# Substitutions in a nanobody against a HYD1 signature ADP-ribosyltransferase

The target was a HYD1 signature containing ADP-ribosyltransferase family protein from Gammaproteobacteria.

Target sequence: MRVRHYTNRKGSNGIEESRKIIARDNNRIYVESASKKPLSPVEAEGKYQLKPGKSKDYVEFDVSESKTELVENPRYHTDELTIKGDFELDDDCNLKVTRRR

Starting nanobody (VHH) sequence: QVQLVESGGGLVQAGGSLRLACIASGRTFEDYHMAWFRQAPGKEREFVAAIISTGDLTYYGESVKGRFTISRDNAKNTVYLQMNRLKPEDTAVYFCAATKRRIIRIVDPSDYDFWGQGTQVTVSS

Modelled complex:
């Protein structure tokens, strides 16, 4: 499946250089389906509780559904799509980095 | 204490369509994540599609993307699988599955707690 991960410029540059996404909160990488229109920076900050002004970029890549987990957010009772642990981006993942201002 | 009953299976020619239904009996259908799995003879159970309890997120196995559509009707306690452009390789027993777990591996049948008896789909060339 194709997924999208929101990040800041330091994160998008680091991912592009290392081809690795480091898990943060709860040892998970939070993603959404890339089939949906990308969230605006403000929308992404609200949805993923990110620091204001830090979620301007996003990366898109392919991941096996078998590497994903659906996790309920206990505060909002919303389901979040995640990858558990750090994720190595191989050549077949079709990594695309989008930088926004 | 949810019981799941599939229907709508049958024999269809390649390129045809079928619509499967899974009717849940029991309380709190709206709280369940629902999925379809399939199993062909001699193969392991394969993930087909899932829809979360709120109905706003859907997931598809790679082999069925763009051809199958999962949906739910909470008023009728029913989940549907619309299967279009059917191929002989879609021939299998199709199972409805349900879970309320807070953390699920969507494609993993071991994370689903309740299962139907299955309905046979046969696609002839």
């Amino acid at each position: 499946m194709r997924v999208r991960h929101y990040t800041n410029r330091k994160g998008s540059n680091g991912i592009e250089e290392s081809r690795k996404i480091i898990a943060r909160d709860n040892n998970r990488i939070y993603v959404e389906s890339a089939s949906k229109k990308p969230l605006s920076p403000v929308e992404a900050e609200g949805k993923y509780q990110l620091k204001p002004g830090k979620s301007k970029d996003y990366v898109e890549f392919d991941v096996s559904e078998s590497k994903t987990e659906l996790v309920e957010n206990p505060r909002y009772h919303t389901d979040e799509l995640t990858i558990k642990g750090d994720f190595e981006l191989d050549d077949d993942c079709n990594l695309k980095v989008t930088r926004r201002r | 204490q949810v019981q799941l009953v599939e229907s709508g299976g049958g024999l269809v020619q390649a390129g045809g369509s079928l619509r499967l239904a899974c009717i849940a009996s029991g309380r709190t259908f709206e709280d369940y994540h629902m999925a379809w799995f399939r199993q062909a003879p001699g193969k392991e159970r394969e993930f087909v599609a899932a829809i979360i309890s709120t109905g706003d997120l859907t997931y598809y196995g790679e082999s069925v993307k763009g051809r199958f559509t999962i949906s739910r009707d909470n008023a009728k306690n029913t989940v549907y699988l619309q299967m279009n452009r059917l191929k002989p390789e879609d021939t299998a027993v199709y199972f409805c599955a349900a879970t309320k777990r807070r953390i699920i591996r969507i494609v993993d049948p071991s994370d689903y707690d309740f299962w139907g008896q299955g309905t046979q789909v046969t696609v002839s060339s």

Every structure and outcome described here was computed, and none was confirmed by experiment.

## The binder's CDR3 and CDR2 loops

Trial 1 made the substitution I106T in the binder's CDR3. The starting design had no reliable placement on the target, so no contacts could be assigned to I106. Predicted binding was reduced. The variant could not be placed reliably either, which left the loss without a structural explanation. The starting design remained the parent, meaning the best design so far and the basis for the next trial.

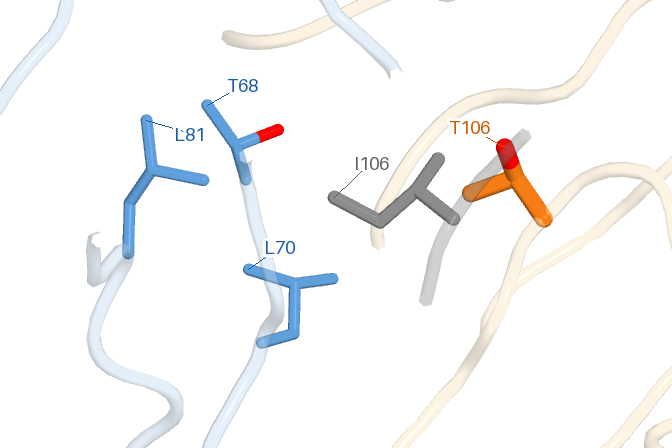
I106T near target T68, L70 and L81, with the old side chain in gray, the new one in orange and target residues in blue. Throughout, dashed lines are the polar contacts of just the one model drawn; only those that persist from model to model count as bonds in the text.

Trial 2 introduced S53R in CDR2, where the serine likewise had no assignable partners. This substitution was predicted to strengthen binding greatly. The nanobody now adopted a well-defined pose, with its R53 forming a salt bridge to target D79. Arginine is long and positively charged, and it probably reached a carboxylate that was out of range for serine. S53R was carried forward.

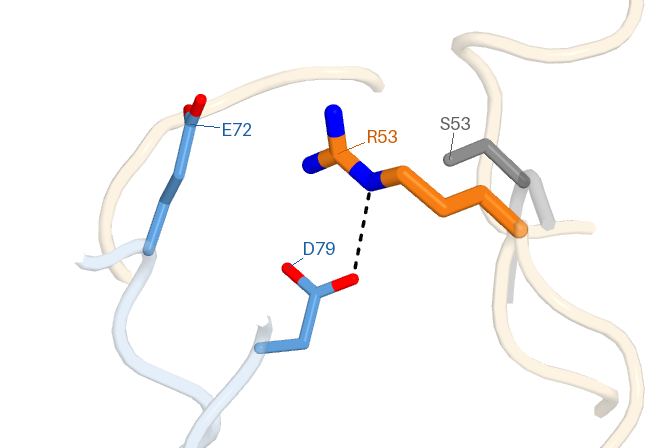
S53R with target E72 and D79.

Trial 3 tested I103T in CDR3, replacing an isoleucine that rested against target E69 and V71. Predicted binding was essentially unchanged. The threonine only grazed target R28, E69, L70 and V71. Either the original packing was worth little, or a more polar side chain near the charged residues made up for its loss. The parent kept I103.

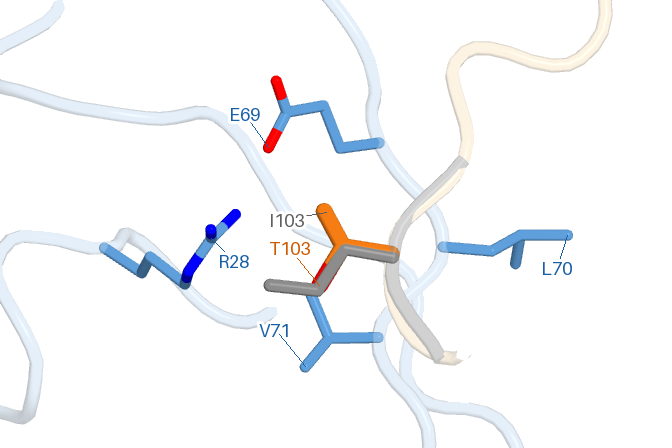
I103T with target R28, E69, L70 and V71.

In trial 4, V107T changed a CDR3 valine that lay against E65 and S66 in a target helix. The variant was predicted to bind about as tightly as the parent, and it was not kept. Threonine packed against the same two residues. Since both side chains are beta-branched and similar in size, shape may have mattered more here than polarity.

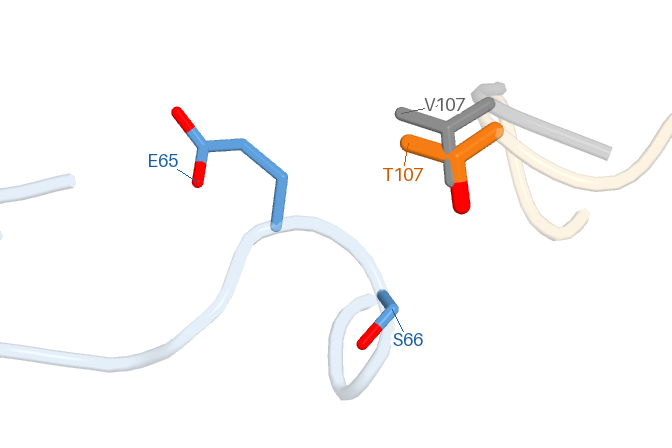
V107T beside target E65 and S66.

## Around the target strand from E69 to E72

Trial 5 made H33N in CDR1, where the histidine packed against target L70. Predicted binding was sharply reduced, so the histidine stayed. Asparagine made only glancing contact with target L70 and D79. It can mimic some of histidine's hydrogen bonding, but it lacks the broad face of the ring, which was probably what covered the leucine.

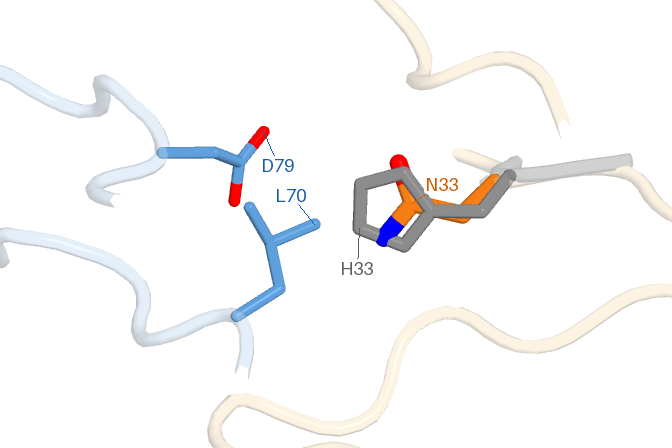
H33N with target L70 and D79.

Trial 6 tried I103L, again replacing the CDR3 isoleucine that sat against target E69 and V71. There was no appreciable change in predicted binding, and the parent was retained. Leucine kept the packing with target E69 but gave up that with V71. Together with trial 3, this suggested that close contact between this binder position and target V71 was dispensable.

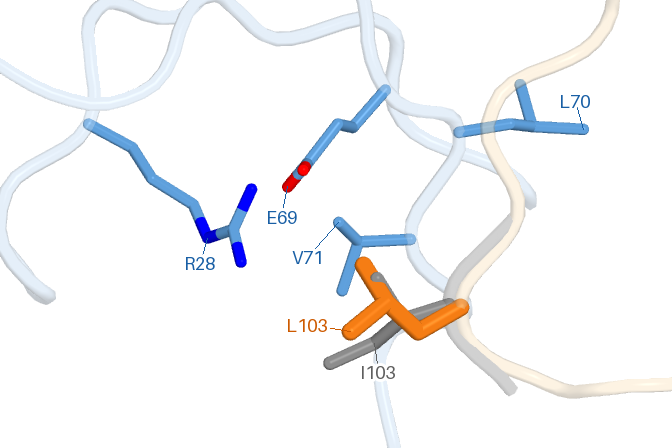
I103L alongside target R28, E69, L70 and V71.

Trial 7 made the same exchange in CDR2, I52L, at a residue in contact with target L70. The variant was predicted to bind much more weakly and was dropped. Leucine still packed against target L70, but two contacts disappeared elsewhere: the salt bridge from binder framework residue K65 to target E65, and the packing of binder R105 against target E69. Moving the side chain's branch point may have shifted how the whole nanobody sat. A swap that was harmless at one position was thus costly at another.

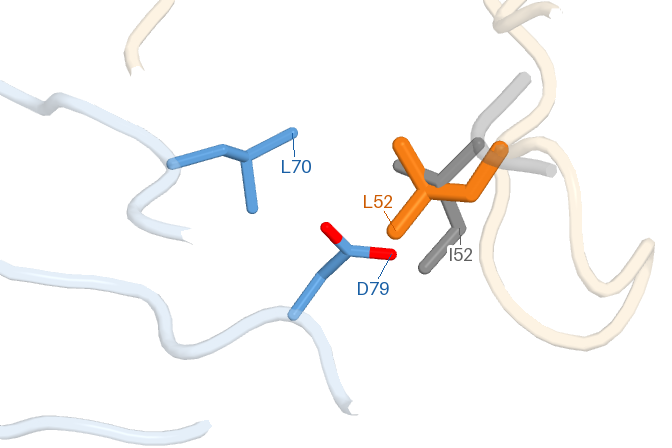
I52L with target L70 and D79.

Trial 8 replaced that same isoleucine over target L70 with a charged residue, I52D. This was predicted to weaken binding, and the parent kept I52. The aspartate lay against target D79, bringing two negative charges together, and no longer covered L70. New packing of binder H33 against target D79 and binder Y59 against target L70 apparently did not compensate. The loss was nevertheless smaller than with leucine, so hydrophobicity alone could not explain this position, and isoleucine's particular shape probably mattered.

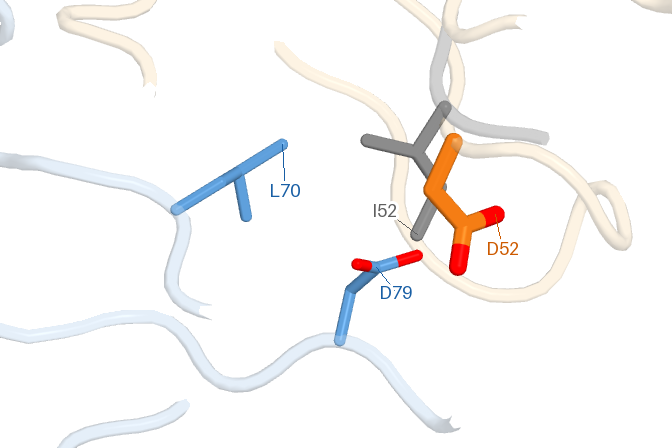
I52D near target L70 and D79.

Trial 9 combined I103T+I104V in CDR3. In the parent, binder I103 packed against target E69 and V71, while binder I104 lay against target L70 and shared a backbone-to-backbone hydrogen bond with it. Predicted binding was improved, and both substitutions entered the new parent. Binder T103 only brushed target R28, E69, L70 and V71, and V104 preserved both interactions with target L70. Because I103T alone had been neutral on the same parent, the gain appeared to need I104V, either by itself or together with the threonine. The smaller valine may have let the paired backbones settle more comfortably, though the contacts showed no clear cause.

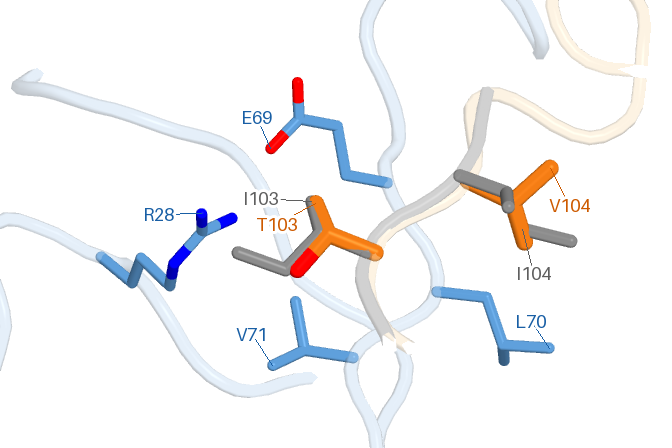
I103T+I104V with target R28, E69, L70 and V71.

## CDR2 and CDR3 against the target's strands, helix and loops

Trial 10 paired R53S+V107A. Binder R53 held the salt bridge to target D79 and, in this parent, also a hydrogen bond to the backbone of target H77. Binder V107 rested on target E65 and S66. The pair was predicted to weaken binding severely and was discarded. The variant had no dependable pose. Removal of the arginine was a plausible cause given trial 2, but the alanine could also have contributed, and the two effects were not separated.

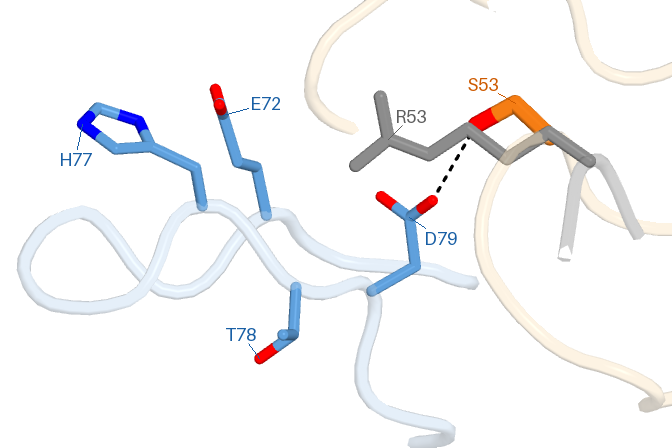
R53S with target E72, H77, T78 and D79.

In trial 11, L57Q changed a CDR2 leucine that made only light contact with target S33, L70 and L81. Predicted binding was reduced, so the leucine stayed. Glutamine just reached target K36. Elsewhere, binder D56 lost its salt bridge to target K36 and binder Y59 lost its packing against target E65. Binder E62 came close to the like-charged target E65, while binder H33 gained contact with target D79. Despite its slight contacts, the leucine may have helped to position CDR2 next to the two target leucines.

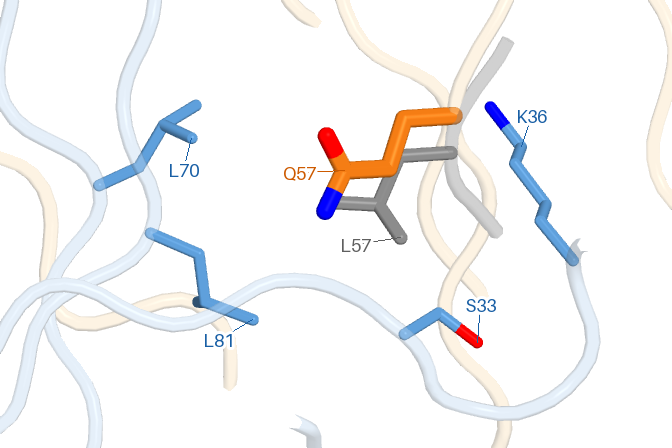
L57Q among target S33, K36, L70 and L81.

Trial 12 tested T103I+V107A in CDR3. The threonine had skimmed target R28, E69, L70 and V71, and the valine had packed against target E65 and S66. This variant was predicted to bind far more weakly, and the parent stood. Binder I103 regained its packing with target E69 and V71, but A107 packed only against target E65. Binder R53 also lost its hydrogen bond to target H77, binder V104 lost its packing against target L70, and binder E62 approached target E65. Alanine may have been too small to support the loop against the helix, or isoleucine may have fitted poorly next to binder V104. V107A was common to this loss and that of trial 10, but neither isolated it.

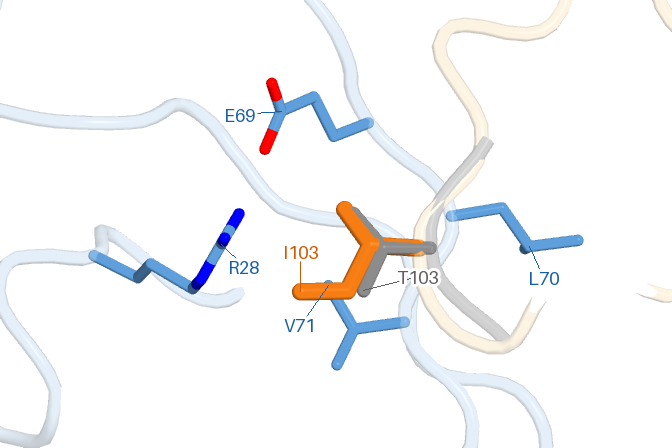
T103I with target R28, E69, L70 and V71.

Trial 13 made I52F+D56G in CDR2, replacing the isoleucine over target L70 and the aspartate that formed a salt bridge with target K36. Predicted binding was greatly reduced, and neither substitution was kept. No trustworthy pose emerged from which to read new contacts. A bulky ring might have crowded a position already sensitive to shape, and glycine might have loosened the loop, but their shares of the loss were unknown.

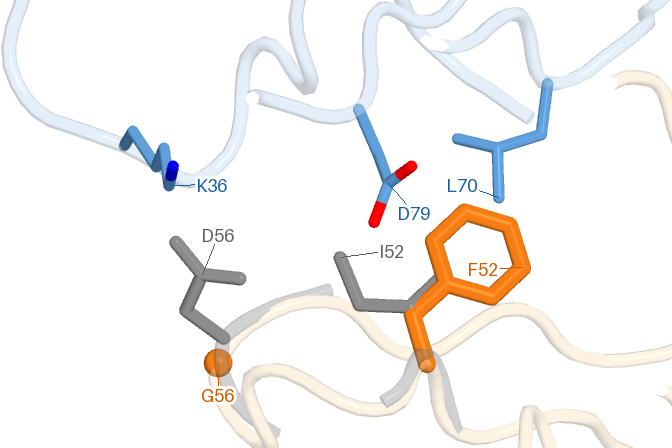
I52F+D56G with target K36, L70 and D79.

Trial 14 combined T103D+I106T in CDR3. Binder T103 lightly touched target R28 and the E69 to V71 stretch, and binder I106 packed against target L70. The combination was predicted to weaken binding markedly, leaving the parent in place. Again the nanobody could not be positioned with any certainty. Aspartate could have been repelled by target E69, and threonine would have offered less nonpolar surface to target L70. I106T had also been unfavorable in trial 1, though on a different parent, so neither substitution could take the whole blame.

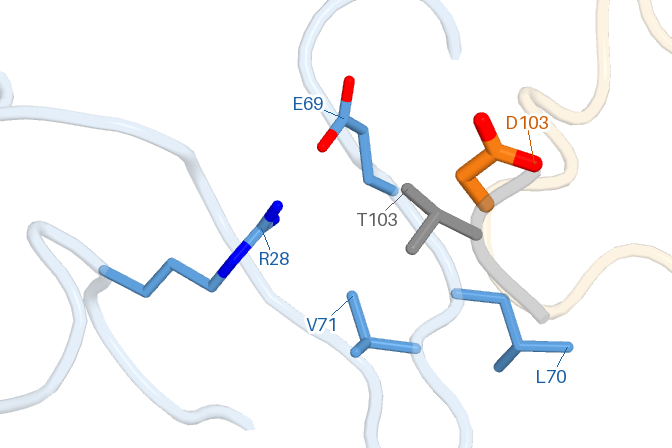
T103D, with the variant laid onto the parent's pose, near target R28, E69, L70 and V71.

Trial 15 made I106M by itself, at the same CDR3 contact with target L70. The variant was predicted to bind more tightly and became the parent. Methionine also packed against that leucine, and the gain came even though binder E62 moved near the negative charge of target E65. A flexible, unbranched, nonpolar side chain may have fitted around the leucine better than isoleucine did. That reading also agreed with the poorer showing of short, polar threonine here.

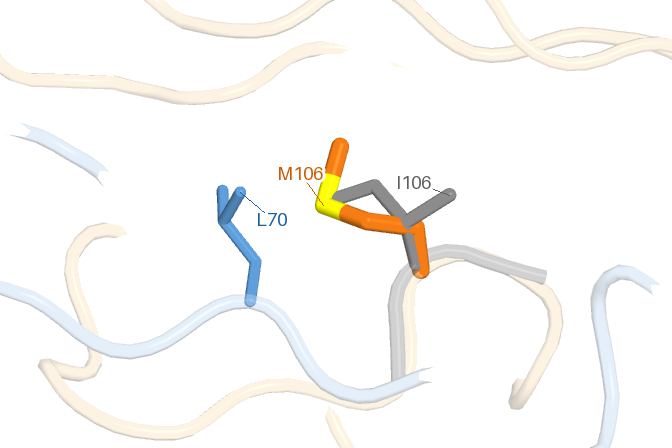
I106M beside target L70.

## CDR2 near target K36, E65 and D79

Trial 16 introduced D56L at the CDR2 aspartate that paired with target K36. Predicted binding was about the same, and the substitution was not adopted. Leucine found no consistent partner on the target. The salt bridge therefore seemed to contribute little, as can happen when the attraction between two charges barely repays the cost of removing water from them.

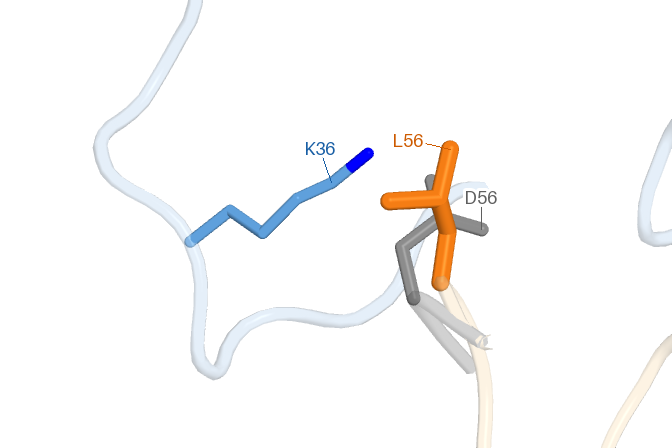
D56L near target K36.

Trial 17 tested D56L+Y59F in CDR2. Binder D56 again started out paired with target K36, while binder Y59 packed against target M1, E65 and L81. The pair left predicted binding effectively unchanged, so the parent was retained. Leucine only grazed target K36, and phenylalanine kept all of the tyrosine's packing partners. Binder Y60 gained a backbone hydrogen bond to target E65 and binder T103 packed against target E69, with no net benefit. As D56L alone had been neutral, the tyrosine hydroxyl appeared unnecessary, at least in this background.

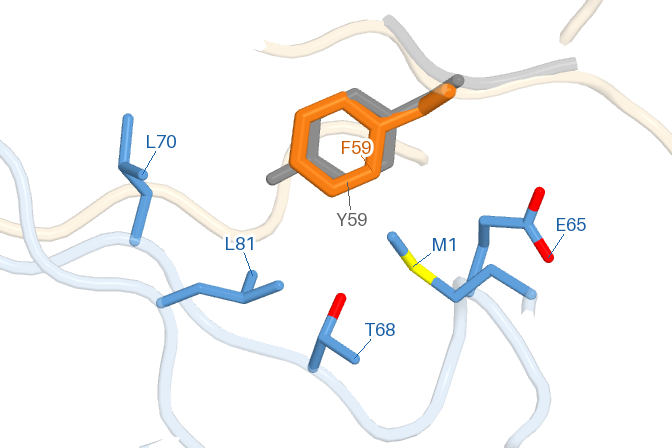
Y59F with target M1, E65, T68, L70 and L81.

Trial 18 made R53G, removing the CDR2 side chain that formed a salt bridge with target D79 and a hydrogen bond with the backbone of target H77. This was predicted to weaken binding, and the arginine stayed. Glycine made no lasting contact with the target. The lost polar interactions were the likeliest reason, in agreement with arginine's advantage over serine, although extra loop flexibility may have played a part.

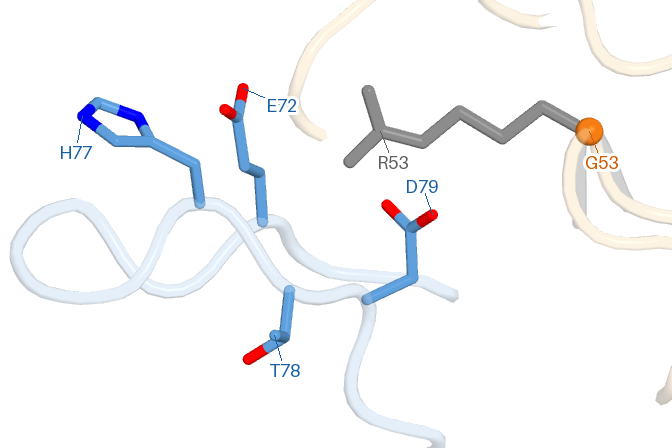
R53G with target E72, H77, T78 and D79.

## The interface as a whole

The best design was the one from trial 15, carrying S53R+I103T+I104V+I106M. It had a well-defined modelled interface and was predicted to bind far more tightly than the starting nanobody.

Final sequence: QVQLVESGGGLVQAGGSLRLACIASGRTFEDYHMAWFRQAPGKEREFVAAIIRTGDLTYYGESVKGRFTISRDNAKNTVYLQMNRLKPEDTAVYFCAATKRRTVRMVDPSDYDFWGQGTQVTVSS

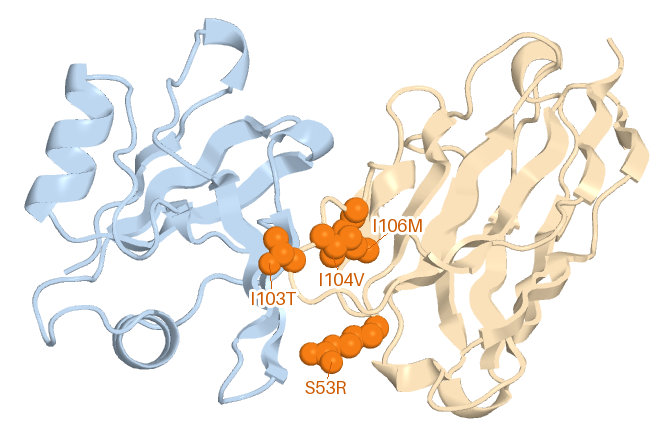
The whole final complex, with the target in pale blue, the binder in pale orange and the side chains that differ from the start as orange spheres.

The predictions favored a binder that surrounded target L70 with closely fitting side chains and reached target D79 and the H77 backbone with an arginine at position 53. Around the leucine, the preferred binder residues were histidine at 33, isoleucine at 52, methionine at 106 and valine at 104, the last tested only in double substitutions or their descendants. CDR3 also paired with the target strand through backbone hydrogen bonds, from binder R102 to target E72 and from binder V104 to target L70.

Further out, the predictions supported leucine at binder position 57 by target L81, an aromatic ring at 59 against target M1, E65 and L81, and valine or threonine at 107 against the target helix. Binder K65 and R105 also contacted that helix but were never varied. There was more freedom at binder position 103, which accepted isoleucine, leucine or threonine while 104 was isoleucine, and at 56, where the salt bridge could be given up.

In the binder, the predictions argued against serine or glycine at 53, asparagine at 33, glutamine at 57, threonine at 106, and either an acid or even the closely related leucine at 52. Phenylalanine at 52, glycine at 56, aspartate at 103 and alanine at 107 appeared only in pairs that fared poorly, so they deserved caution without being individually shown to reduce predicted binding.